# Mutating a nanobody against a Spiroplasma zinc ribbon protein

The target is a zinc ribbon domain-containing protein from an unclassified Spiroplasma.

Target sequence: MSDGNKNYKKCQSCALAINNDKNRGTNEDGTLSAKYCWHCYKNGQFTQPNINCDEMQQISFSFFKKQHPIKAFFFRKSYFKAIAKLSRWMDKNK

Starting nanobody, numbered sequentially along its chain: QVQLQESGGGLVQAGGSLRLSCAASGNIRRSDVMGWYRQAPGKERELVAGINRSGRTLYADSVKGRFTISRDNAKNTVYLQMNSLKPEDTAVYYCAVDRFDEDYPPSNNDYWGQGTQVTVSS

Every structure and effect on binding here is a computational prediction, not a measurement.

## CDR3 and the supporting loops

Are the nanobody mutations S31Q, N52L, F100V and D103N bad news for binding?

Yes, binding is predicted to weaken, so the starting design remains the baseline. In CDR3, F100 lies against target F75, S78, Y79 and A82, whereas the short valine reaches only F75. Losing the ring plausibly outweighs the contact that binder L52 gains with target F75, though no mutation is isolated.

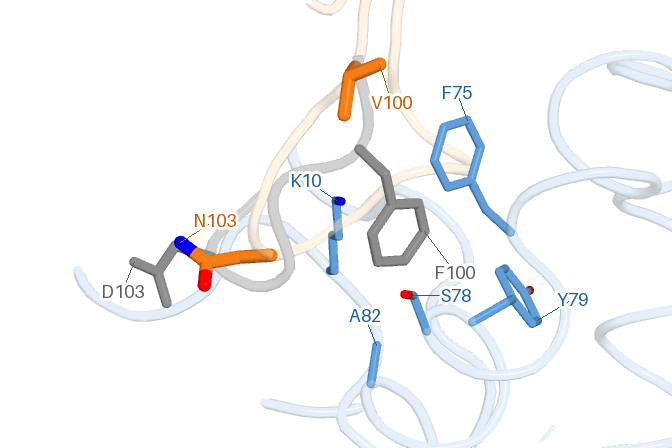
F100V and D103N near target K10, F75, S78, Y79 and A82, with old side chains gray, new ones orange and target residues blue. Only one of the repeated predictions is pictured each time, with dashes for its possible hydrogen bonds; only those that persist from model to model count as bonds in the text.

Would you expect R99S with F100L to help the nanobody engage the target?

No, the pair should hinder engagement, and it is dropped. Leucine, like valine, keeps only target F75, while position 99 loses its backbone hydrogen bond to target K71. Either loss could contribute.

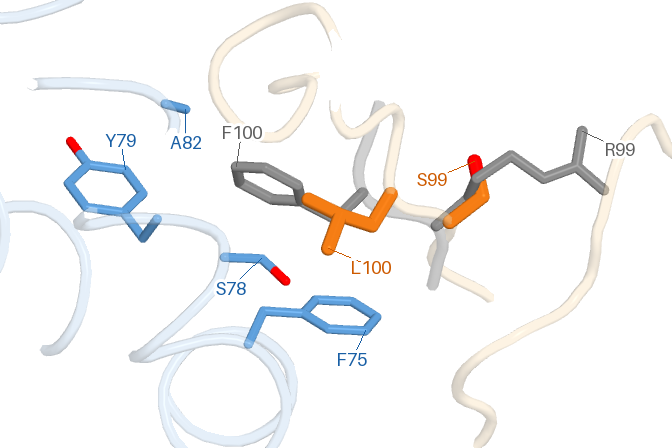
F100L and R99S beside target F75, S78, Y79 and A82.

If D103E and P106A are made, does binding suffer?

No, it is predicted to hold steady, and the baseline stays. Alanine gives up proline's snug fit against target A15, F64 and Y79 and its backbone hydrogen bond to target K71. Meanwhile, a backbone bond to target K10 passes from binder E102 to E103. Proline seems dispensable, at least in this pairing.

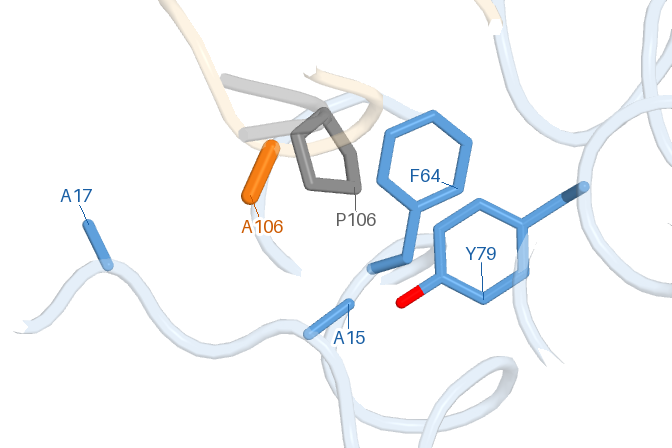
P106A among target A15, A17, F64 and Y79.

Do D98L and S107D leave the target bound more firmly than the baseline does?

Yes, more firmly in the prediction, and both join the baseline. L98 keeps aspartate's contact with target K71 and adds target I70, a natural partner for a nonpolar side chain. Binder Y37 also gains a hydrogen bond to that isoleucine's backbone. D107 meets target H68 just as serine does, so the contacts point toward leucine, but the credit cannot be divided.

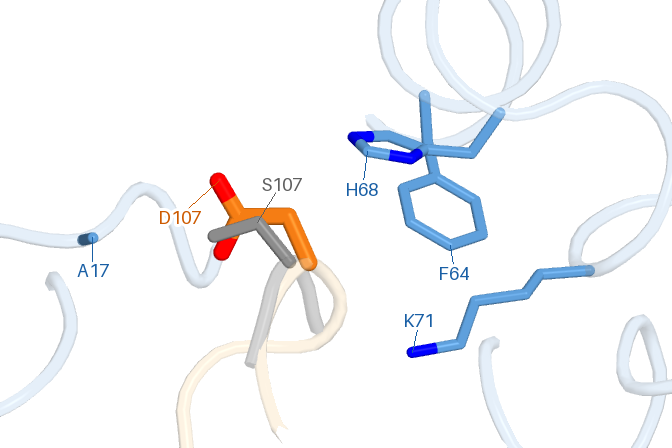
S107D with target A17, F64, H68 and K71.

## CDR2 and CDR3 against the target's aromatic residues

Is R56Q with L58W favourable or unfavourable for binding?

Unfavourable, as modelled, so neither is kept. In CDR2, the long R56 side chain rests against target F73 and F74, while glutamine merely grazes F74. W58 reaches the same partners as leucine, and binder Y37 loses its hold on target P69 and I70. Shorter reach at 56 or extra bulk at 58 may be responsible.

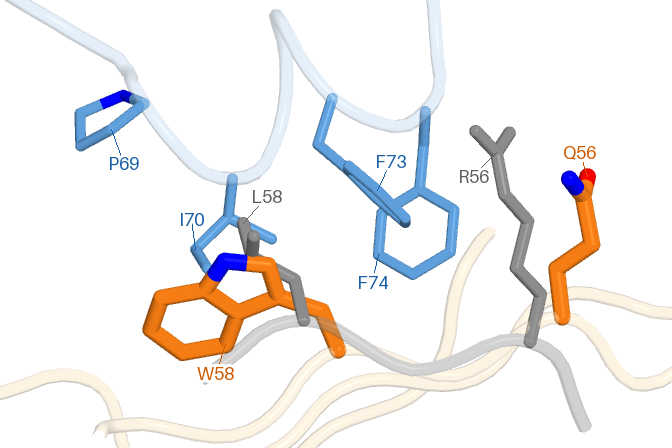
L58W and R56Q facing target P69, I70, F73 and F74.

Is P106W bad news for binding?

No, it is good news for predicted binding, and this candidate becomes the baseline. Tryptophan retains target A15 and F64, extends to target L16, F63 and Q67, and forms a hydrogen bond with target Y79, although the backbone bond to target K71 goes. The gain belongs to this mutation alone, probably because the broad indole covers a largely nonpolar patch while also offering a polar group.

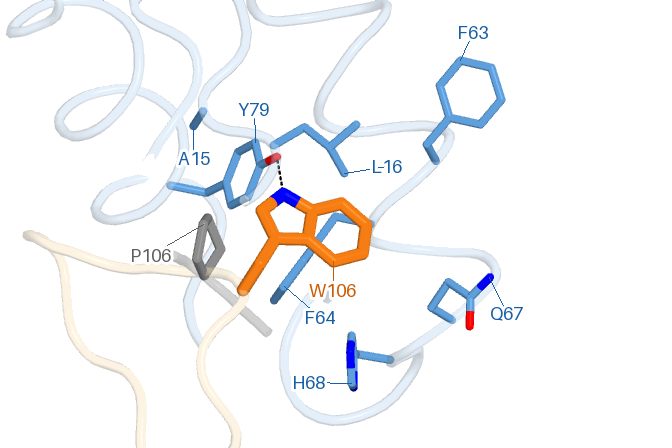
P106W among target A15, L16, F63, F64, Q67, H68 and Y79.

Would you expect T57Y to help engagement?

No, computed engagement seems unaffected, so T57 stays. Threonine and tyrosine both only brush target F73 and F74, suggesting that this CDR2 position is poorly placed to use a larger side chain.

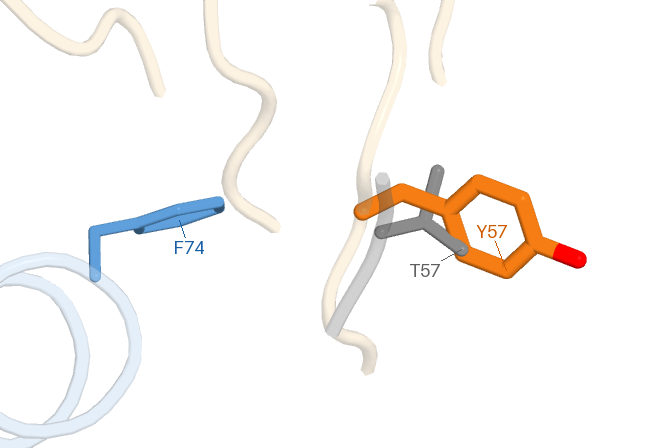
T57Y near target F74.

If L98Y and W106L are made, does binding suffer?

Yes, predicted binding suffers badly, and the pair is discarded. Y98 still meets target I70 and K71, but L106 holds only target F64 and lacks the hydrogen bond to target Y79. The shrunken footprint at 106 is the likelier cause, though tyrosine may contribute.

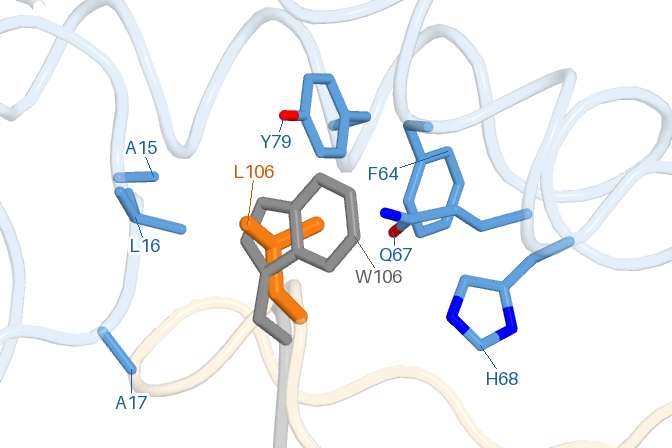
W106L with target A15, L16, A17, F64, Q67, H68 and Y79.

Do R56K, T57I, F100L and W106F give a firmer hold than the baseline?

No, the modelled hold is far weaker, and none is kept. Positions 56, 57 and 100 retain their partners. F106 covers much of tryptophan's patch but misses target Q67, and its ring cannot supply the hydrogen bond to target Y79. Binder D103 also loses a salt bridge to target K85. These changes only partly explain so large a drop.

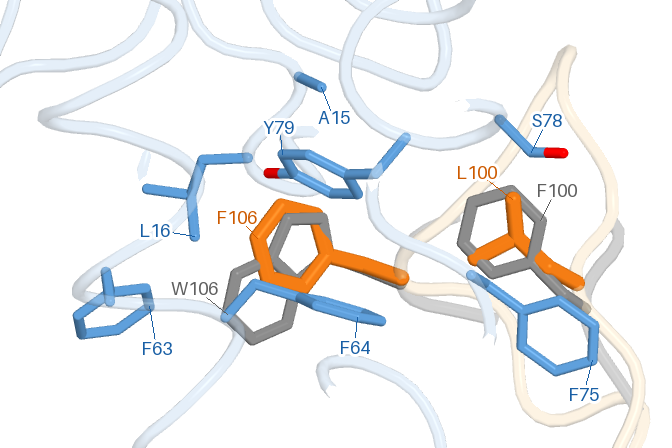
W106F and F100L against target A15, L16, F63, F64, F75, S78 and Y79.

Is N52F favourable or unfavourable?

Neither; it looks neutral in the prediction, and N52 stays. Asparagine and phenylalanine both lean on target F74. Placing one aromatic ring beside another apparently adds little here.

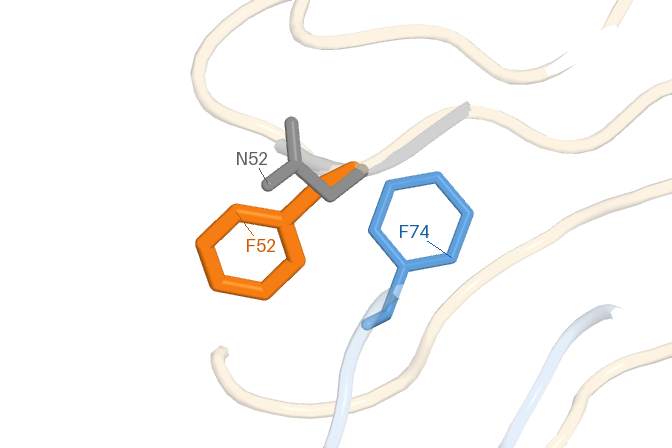
N52F beside target F74.

## Nonpolar and charged contacts across the loops

Are G50H, L58A, R99I and D103R bad news for binding?

No, they are predicted to be neither good nor bad, and the baseline stands. H50 settles against target I70 and F74, perhaps compensating as A58 lets go of that isoleucine. The backbone hydrogen bonds from 99 to target K71 and from 103 to target K10 survive the new side chains. Reversing the charge at 103 removes the salt bridge to target K85 without an evident net cost.

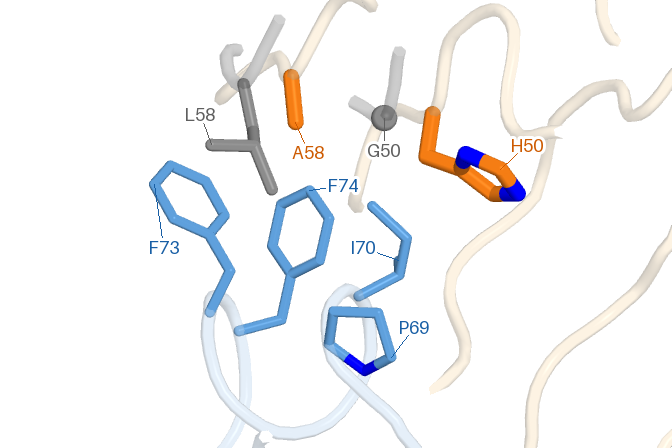
L58A and G50H near target P69, I70, F73 and F74.

Would you expect S31G, L98D, Y104N and W106R to help engagement?

No, they should hinder it, and they are set aside. R106 reaches target A15, L16 and Y79 but gives up F63, F64 and Q67, and its charge probably suits this patch poorly. D98 loses target I70, N104 retreats from target K9 and K10, and position 31 remains marginal. Several losses may add up.

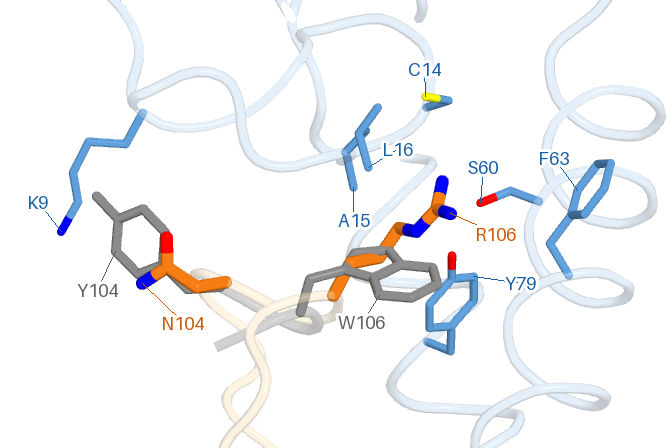
W106R and Y104N with target K9, A15, L16, F63 and Y79.

If L58K, L98A, E102P and W106M are made, does binding suffer?

Yes, computed binding falls sharply, so the baseline holds. Positions 58 and 98 both lose target I70, and proline removes E102's salt bridge to target K85. Flexible methionine only skims the surface that tryptophan covers. Loosening several regions together may explain the size of the fall.

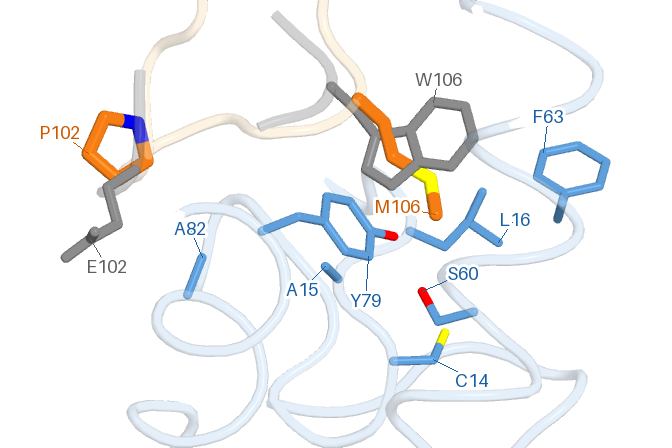
W106M and E102P near target A15, L16, F63, Y79 and A82.

Do G35L, I51V, R56P and F100Q leave the target more firmly bound?

No, less firmly by prediction, and none carries forward. Q100 keeps target F75 but loses F64, S78 and Y79, again suggesting that this site prefers a ring. P56 also surrenders most of arginine's contact with target F73 and F74. Positions 35 and 51 stay on the fringe.

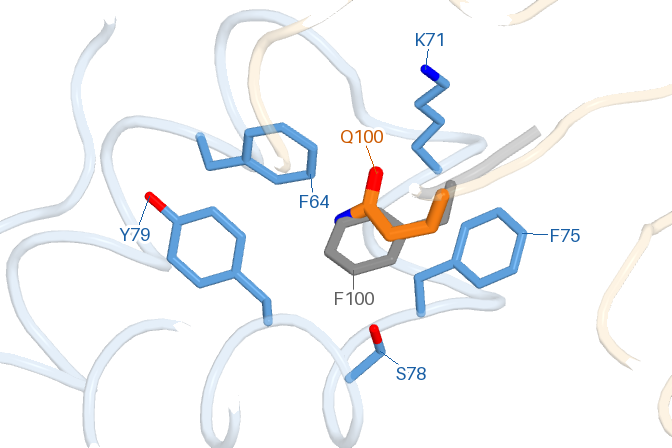
F100Q among target F64, K71, F75, S78 and Y79.

Is D110H favourable or unfavourable?

Unfavourable, as computed, so D110 stays. This CDR3 aspartate forms a salt bridge with target K71, whereas histidine makes no lasting contact with the target. New hydrogen bonds elsewhere fail to compensate, which suggests that the negative charge matters.

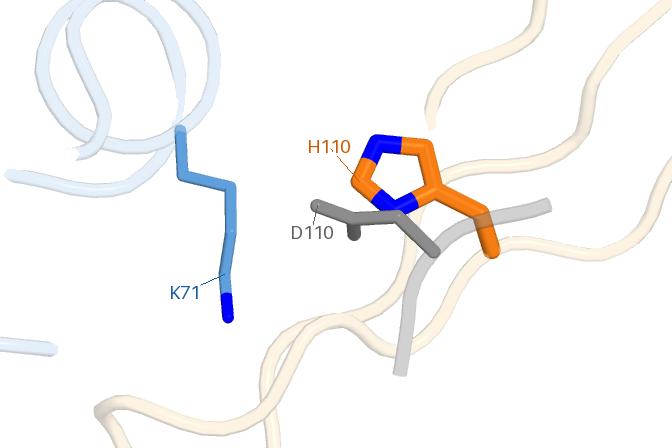
D110H beside target K71.

Is I51V with N52M bad news for binding?

No, the predicted effect is neutral, and the baseline is unchanged. Position 51 hardly reaches target F74 either way, and M52 rests against that ring as asparagine does. As with N52F, a more hydrophobic side chain seems to bring no advantage.

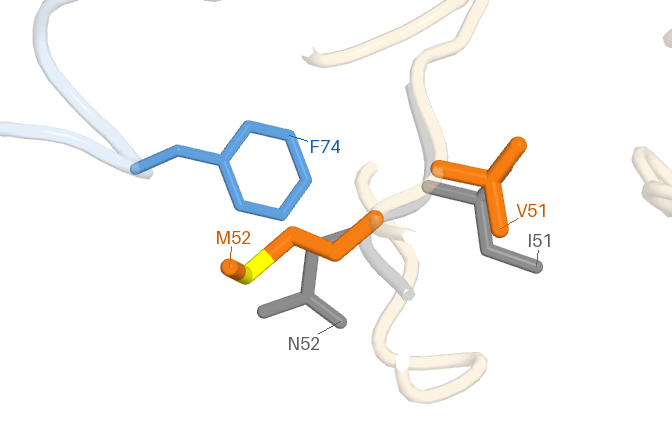
N52M and I51V near target F74.

Would you expect I28E, T57A, F100Y and D103E to help engagement?

Yes, they should help, and all are adopted. Y100 keeps target F64, F75 and S78, adds K71, and forms a hydrogen bond to the backbone of target Y79. E103 retains the backbone bond to target K10 but not the salt bridge to target K85, while positions 28 and 57 make little or no contact. A ring with an added hydroxyl is the most plausible source of the gain, though F100Y is never tested alone.

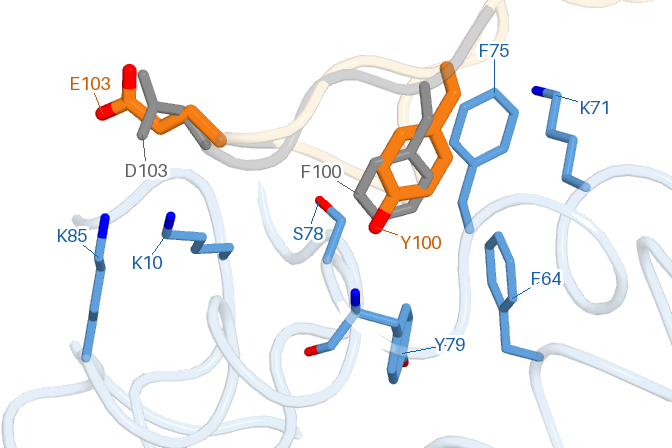
F100Y and D103E with target K10, F64, K71, F75, S78, Y79 and K85.

## The whole interface

This last candidate is the best overall, with predicted binding far better than at the start. It carries I28E, T57A, D98L, F100Y, D103E, P106W and S107D.

Final sequence: QVQLQESGGGLVQAGGSLRLSCAASGNERRSDVMGWYRQAPGKERELVAGINRSGRALYADSVKGRFTISRDNAKNTVYLQMNSLKPEDTAVYYCAVLRYDEEYPWDNNDYWGQGTQVTVSS

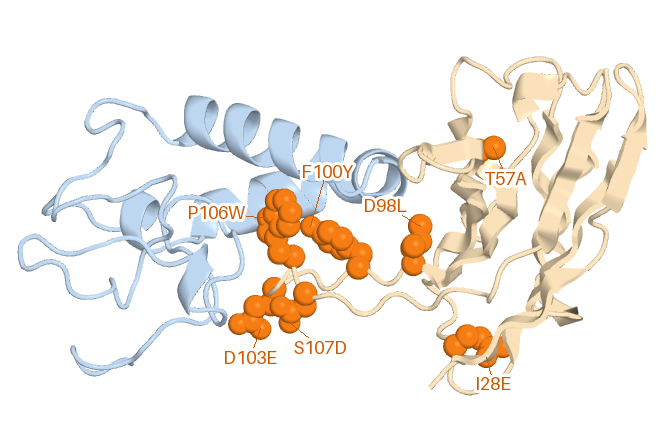
The final complex, with the target pale blue, the nanobody pale orange and side chains that differ from the start as orange spheres.

What does this target want from a binder?

The predictions favour a CDR3 with large aromatic side chains that can also form hydrogen bonds. Tryptophan at 106, against target L16, F63 and F64 and bonded to target Y79, has the most direct support. Position 100 appears to want a ring against target F75 and S78, probably tyrosine. Around target I70 and K71, the favoured arrangement is nonpolar leucine at 98 and negatively charged aspartate at 110.

Binder V33, Y37, L47, R56 and L58 cover the target's hydrophobic P69, I70, F73, F74 and F75 and are sensible to retain. Positions 52 and 57 tolerate change, but larger side chains there bring no predicted gain.

The predictions argue against trading the aspartate at 110 for histidine. They also discourage replacing W106, removing the ring at 100 or shortening R56, although those warnings come from candidates with several mutations at once.